# Mutating a minibinder against an Actinomycetes protein

The target is an unannotated protein, or possibly one domain of it, from an Actinomycetes bacterium.

Target sequence: MELEGTATVEQLIARYAHAIDDRRFDDAGRLFATDARLVVGRHTFDGRDAIVATMLAAAASSEPGKHICTNIDAEVDGMHATVASDFVMIASNRTVSSAGRYLDQLICTNGRWQFQQRQIVVTIK

Starting minibinder: MRSKEQEEQLEEIKKYAKKLSKKQLRSVISAFGFQLAFIDVEKMSIEELQEMFLKIAEAAMEKQ

Computed backbone of the complex, before any changes:
Amino acid sequence: MELEGTATVEQLIARYAHAIDDRRFDDAGRLFATDARLVVGRHTFDGRDAIVATMLAAAASSEPGKHICTNIDAEVDGMHATVASDFVMIASNRTVSSAGRYLDQLICTNGRWQFQQRQIVVTIK
Amino acid sequence: MRSKEQEEQLEEIKKYAKKLSKKQLRSVISAFGFQLAFIDVEKMSIEELQEMFLKIAEAAMEKQ
């Protein structure tokens, strides 16, 4: 069963947000290719397992919140896609704790779209 | 004092720490470790890196 490019991209972004908010970090990790890269500021994390470890470390310092992801601007080219999207993080005290942009490189492997790279750019702290 | 949920989170952190290479552990420790001037990750064994990652998580949980 195949999904169309843009719809698949939107589903991937939604699944990431849900998995992070629900603290299902194994599920979030499977949205990344095994050799994927996460970039946050000056820090680079190579490989799915390191990316999940980063998620676990970040979650240790906070209560669960809610990621709202929107303004999804995707360009699909064959088995590759680039995506720019926005996020807003609503903290457990109902305030906006951060907002920024995701800059993603996606790859379609074995009929599934995954993050090959995600860059997180925090613009509002 | 950690909650039951925090203890479960630490068990997941232990699980993932065992999966990481030294290079991967250094990257995570460098991103979340304060006062890196006192930590020389290039000379640490994999066991020392795994233990440091757990300590960073424990410290983060104490600040919640």

The structures here are computed, not measured, so every effect on binding is a prediction.

1. The first candidate changes K to Y at position 19 and F to T at position 32, and predicted binding is far weaker. Originally, binder K19 forms a salt bridge with target D49, while F32 rests on target T54, A57 and A58. The mutant cannot be placed reliably, so losing the charge or the ring could be responsible.

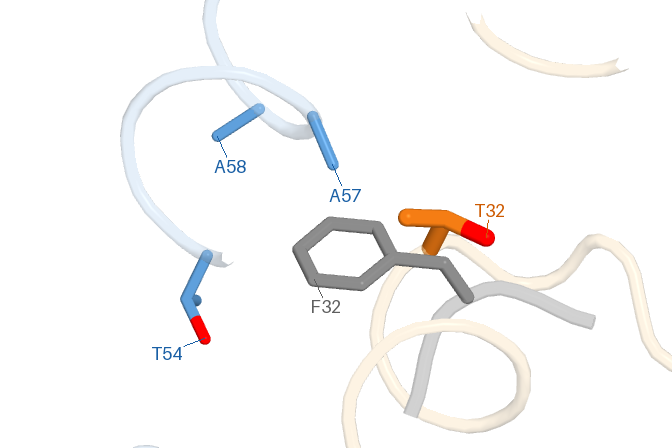
F to T at position 32 near target T54, A57 and A58, with the old side chain gray, the new one orange and target residues blue. Throughout, dashed lines are the polar contacts of just the one model drawn; the text follows the consensus of the predictions, so the two can differ.

2. Changing Y to H at position 16 and S to V at position 27 is predicted to impair binding severely. Y16, in the binder's first helix, hydrogen bonds to target D26 and covers D49, V52 and L56. Histidine keeps that bond but misses D49, and both binder salt bridges, K15 to D26 and K19 to D49, disappear. V27 touches target F45 as serine did.

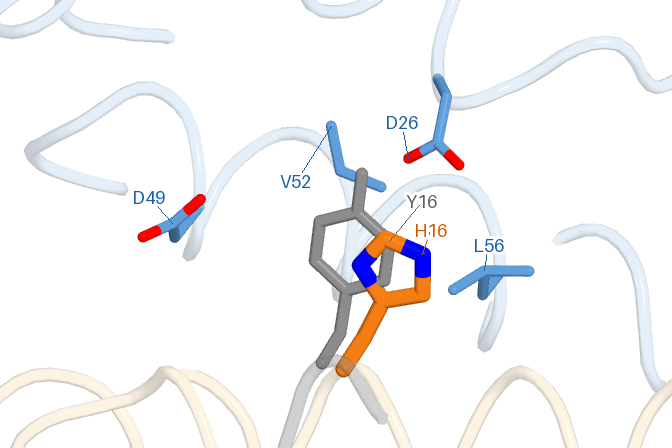
Y to H at position 16, with target D26, D49, V52 and L56.

3. With L to Y at position 20 and V to T at position 28, the modelled interface deteriorates sharply. Binder L20, in a loop, normally lies against target D49 and A50, and V28 against F45. No dependable complex emerges; tyrosine may be too bulky, or threonine too polar.

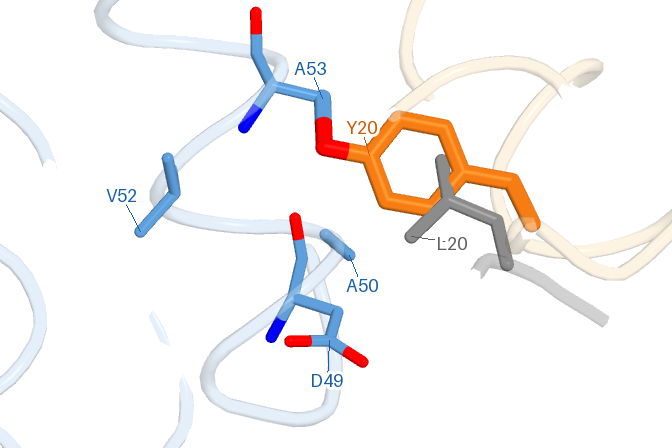
L to Y at position 20, with target D49, A50, V52 and A53.

4. The candidate with I to R at position 13 and S to Q at position 27 is expected to be a much weaker binder. Arginine keeps isoleucine's contact with target L56 and bonds to its backbone, while glutamine adds hydrogen bonds to target T44 and D46. However, binder F53 leaves target A57 and Q64 loses its hold on S61 and the S62 backbone. The new polar contacts may not repay the cost of shedding water.

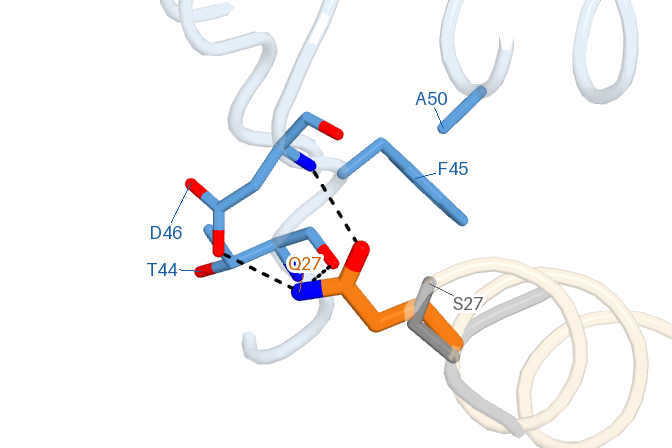
S to Q at position 27, with target T44, F45, D46 and A50.

5. Predicted binding is much weaker for K to Y at position 19 with A to I at position 31. Binder A31 sits against target H43 and F45, where isoleucine might be crowded. But the model gives no trustworthy placement, and removing the charge that pairs with target D49 could be enough.

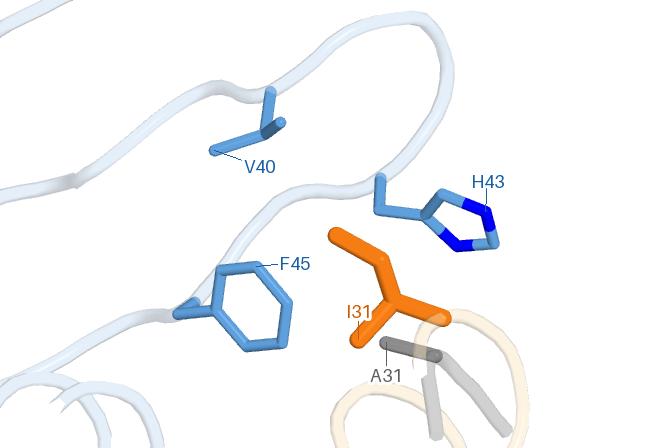
A to I at position 31, with target V40, H43 and F45.

6. Mutating K to H at position 19 and Q to S at position 64 makes the modelled interface far poorer. Histidine, shorter and mostly neutral, only grazes target D49, and binder K15 also loses its salt bridge. At the binder's C terminus, serine still touches target S61 but lacks glutamine's bonds to the backbone of target A60 and S62.

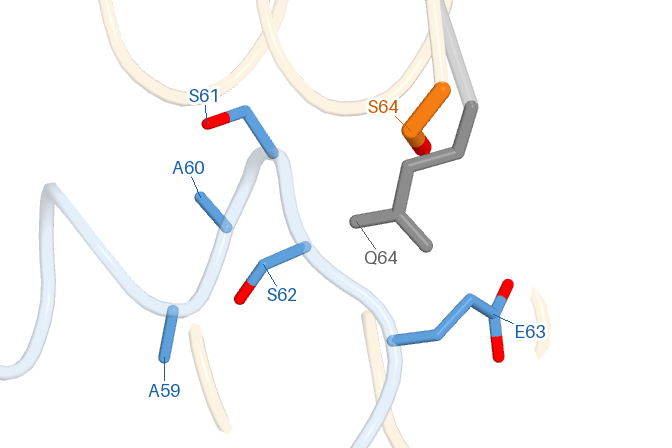
Q to S at position 64, with target residues A59 through E63.

7. F to M at position 32, together with M to D at position 61, is predicted to impair binding greatly. Of the ring's three target partners, T54, A57 and A58, methionine retains only A57. Aspartate nearly loses contact with target A60, whose methyl group offers a charge nothing.

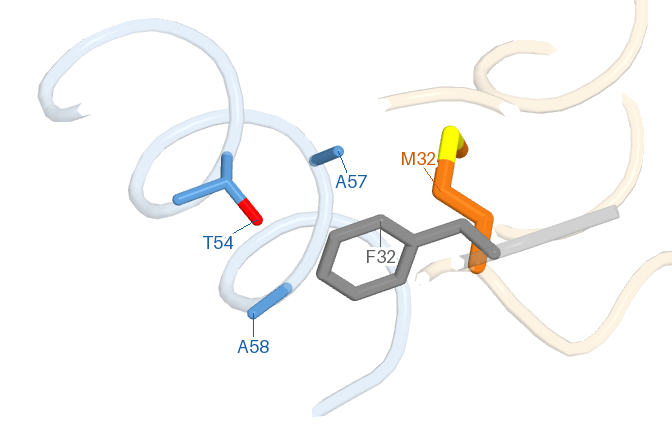
F to M at position 32, with target T54, A57 and A58.

8. With E to D at position 12 and M to I at position 61, predicted binding is essentially unchanged. The shorter acid still touches target L56 but no longer sits close to the like charge of D26. Isoleucine preserves the contact with target A60, although binder Q64 packs less on S61 and S62. The starting design remains the running best.

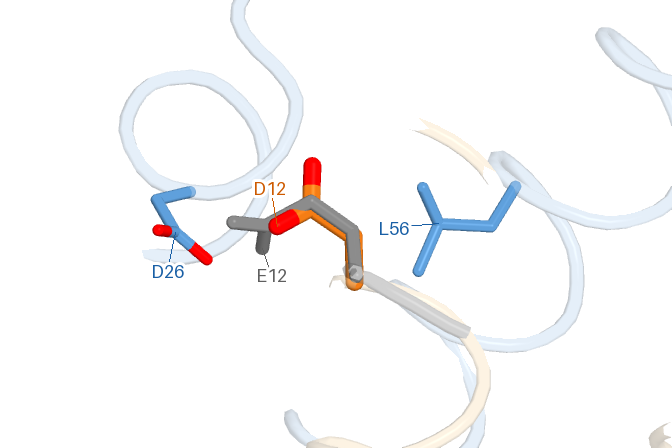
E to D at position 12, with target D26 and L56.

9. Y to I at position 16 and L to Q at position 20 give what is expected to be a far weaker binder. Its position on the target is uncertain. Isoleucine cannot supply tyrosine's hydrogen bond to target D26, and glutamine puts a polar group where leucine met D49 and A50; either could matter.

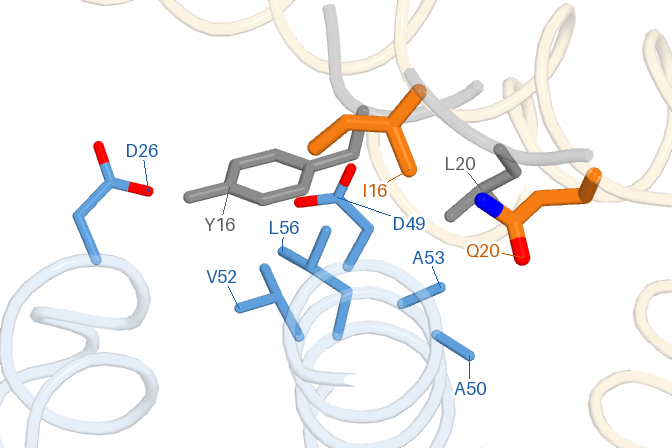
Y to I at position 16 and L to Q at position 20, with target D26, D49, A50, V52, A53 and L56.

10. Combining E to D at position 12 with F to L at position 53 is predicted to improve binding, and both mutations enter the running best. D12 again avoids the close approach to target D26. Leucine largely gives up the ring's contacts with target A53 and A57, while binder V28 trades F45 for A53. Relieved repulsion or easier seating of the helices may help, but neither mutation is tested alone, and D12 brought no net gain in candidate 8.

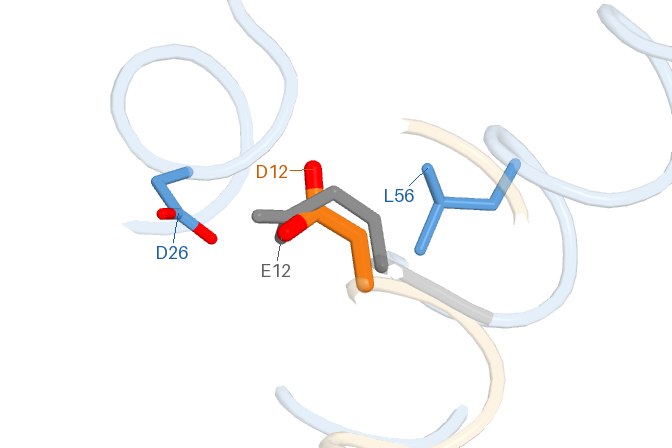
E to D at position 12, beside target D26 and L56.

11. The modelled interface deteriorates badly with Y to K at position 16 and K to Y at position 19. In the running best, Y16 spans target D26, D49, V52 and L56, and K19 touches D49. The swap yields no credible complex, suggesting that ring and charge each need their own place.

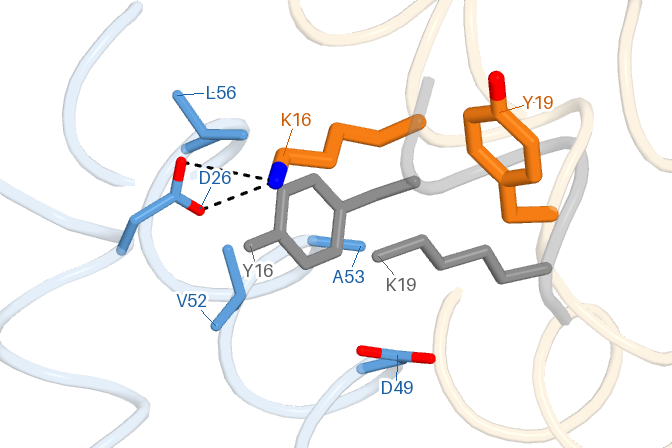
Y to K at position 16 and K to Y at position 19, with target D26, D49, V52, A53 and L56.

12. For S to K at position 30 and F to H at position 32, predicted binding is stronger, and the running best takes both. Histidine keeps a flat ring on target A57 and A58 and adds hydrogen bonds to the side chain and backbone of T54. Binder V28 now reaches F45 and T54 as well. Lysine, like serine, only brushes target H43, so the contacts point toward H32, though its effect is not isolated.

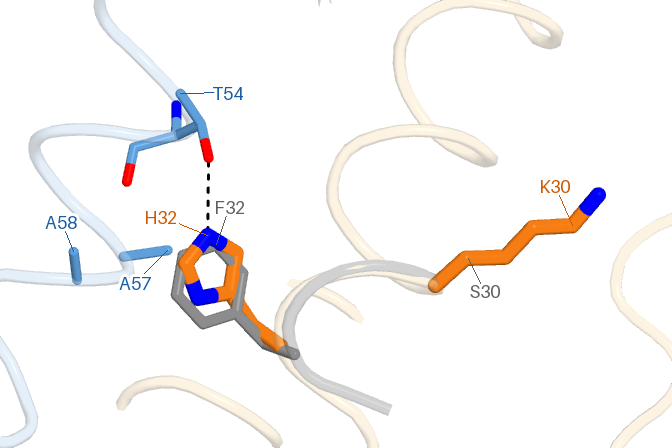
F to H at position 32 and S to K at position 30, with target T54, A57 and A58.

13. Y to M at position 16 plus A to W at position 57 is expected to make a much weaker binder. Methionine touches target V52 and A53 but abandons D26, D49 and L56, and binder K15 loses its salt bridge. Tryptophan reaches target L56, whereas alanine only skimmed A60, but this apparently cannot compensate.

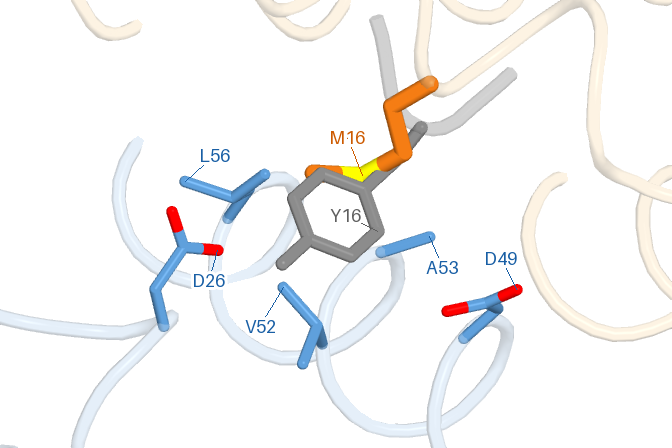
Y to M at position 16, with target D26, D49, V52, A53 and L56.

14. Predicted binding falls steeply with K to I at position 19 and A to S at position 31. Isoleucine still touches target D49 but cannot form lysine's salt bridge. Serine keeps alanine's contacts with target H43 and F45. The missing charge is the visible loss, though a hydroxyl against those rings may also cost something.

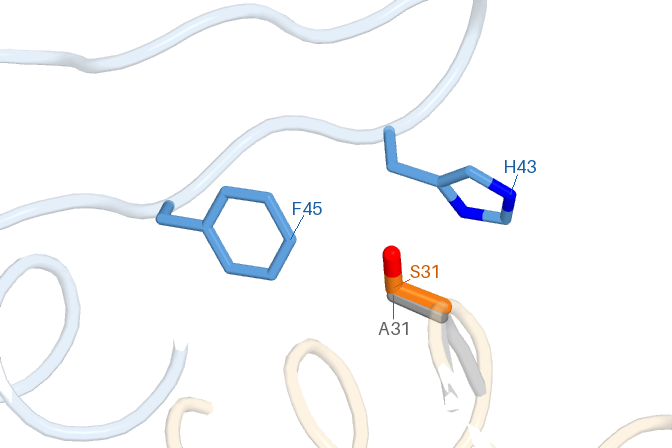
A to S at position 31, with target H43 and F45.

15. V to Q at position 28 and M to Y at position 61 are predicted to impair binding. Glutamine retains valine's contacts with target F45, A53 and T54 and bonds to the backbone of A50 and T54. Meanwhile binder H32 loses its own bond to the T54 backbone, perhaps through competition. Tyrosine stays on target A60, but binder Q64 packs less on S61 and S62.

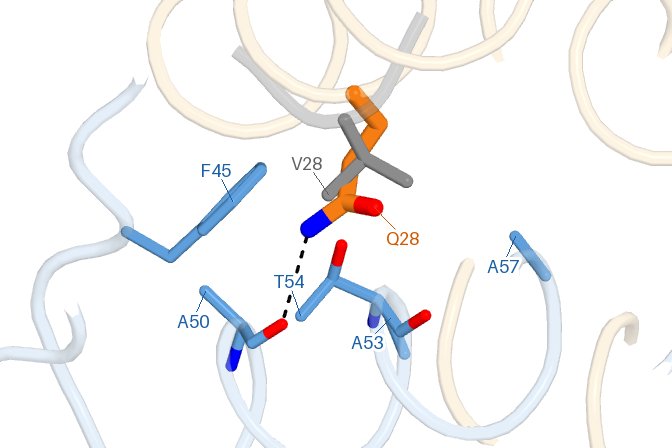
V to Q at position 28, with target F45, A50, A53, T54 and A57.

16. Changing K to R at position 15 and M to I at position 61 leaves predicted binding about level, and neither is kept. Arginine maintains the salt bridge to target D26, suggesting that either positive side chain serves. Isoleucine again holds target A60, with the same loss of packing by binder Q64.

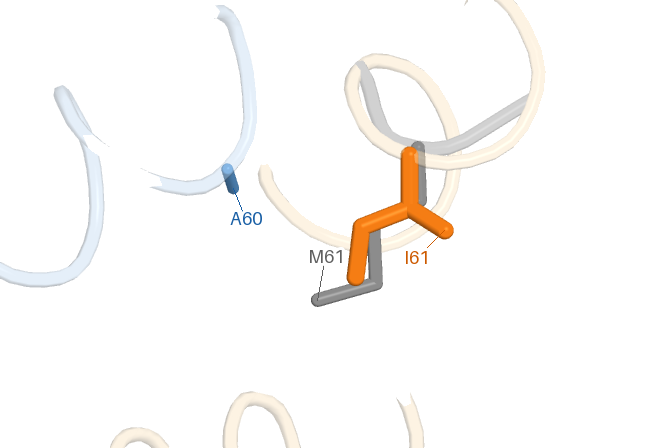
M to I at position 61, with target A60.

17. With I to S at position 13 and V to W at position 28, predicted binding is far weaker. Serine removes the hydrophobic side chain that met target L56, and tryptophan may overfill valine's space among F45, A53 and T54. Without a reliable model of the complex, both explanations remain tentative.

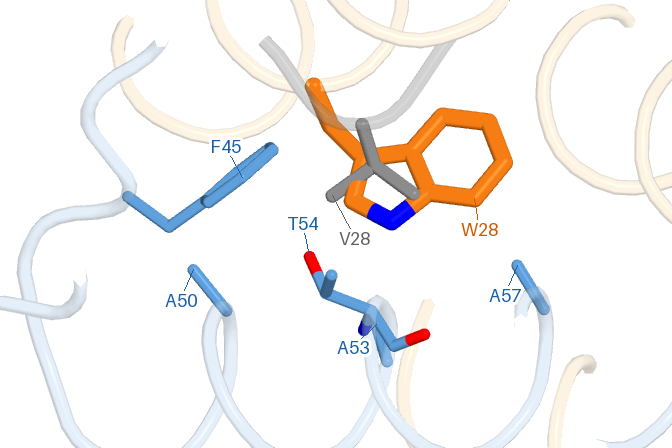
V to W at position 28, with target F45, A50, A53, T54 and A57.

The best design overall is candidate 12, which differs from the start at D12, K30, H32 and L53 and has a confidently predicted interface.

Final minibinder: MRSKEQEEQLEDIKKYAKKLSKKQLRSVIKAHGFQLAFIDVEKMSIEELQEMLLKIAEAAMEKQ

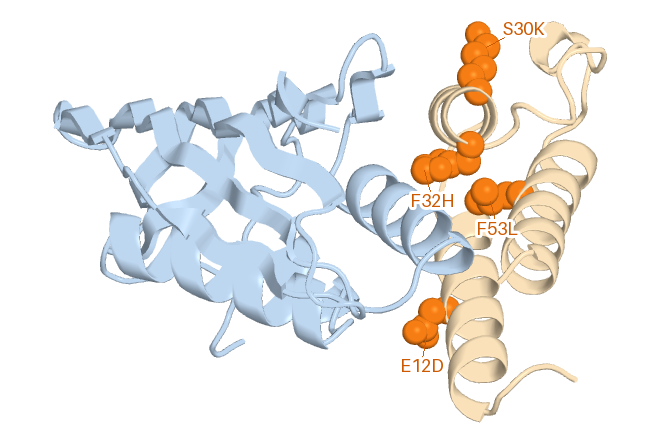
The whole final complex, with the target pale blue, the binder pale orange and side chains that differ from the start as orange spheres.

Because the mutations come in pairs, preferences at single positions are inferences. The predictions favor meeting the target's acids with positive side chains: K or R at binder position 15 for D26, and K at 19 for D49. Between them they favor Y16, which both bonds to D26 and covers V52 and L56. Every candidate replacing Y16 or K19 fares much worse.

Elsewhere they favor modest hydrophobic binder residues: I13 on target L56, L20 by A50, V28 among F45, A53 and T54, A31 against H43 and F45, and M or I at 61 on A60. Position 32 appears to suit a ring, preferably histidine, which can also bond to target T54. Binder Q24 and Q64 supply hydrogen bonds to the target backbone. D12, K30 and L53 accompany the predicted gains while making little contact.

The predictions argue against removing the positive charge at binder position 19, adding bulk at 20, 28 or 31, or trading hydrophobic side chains for polar ones merely to gain hydrogen bonds.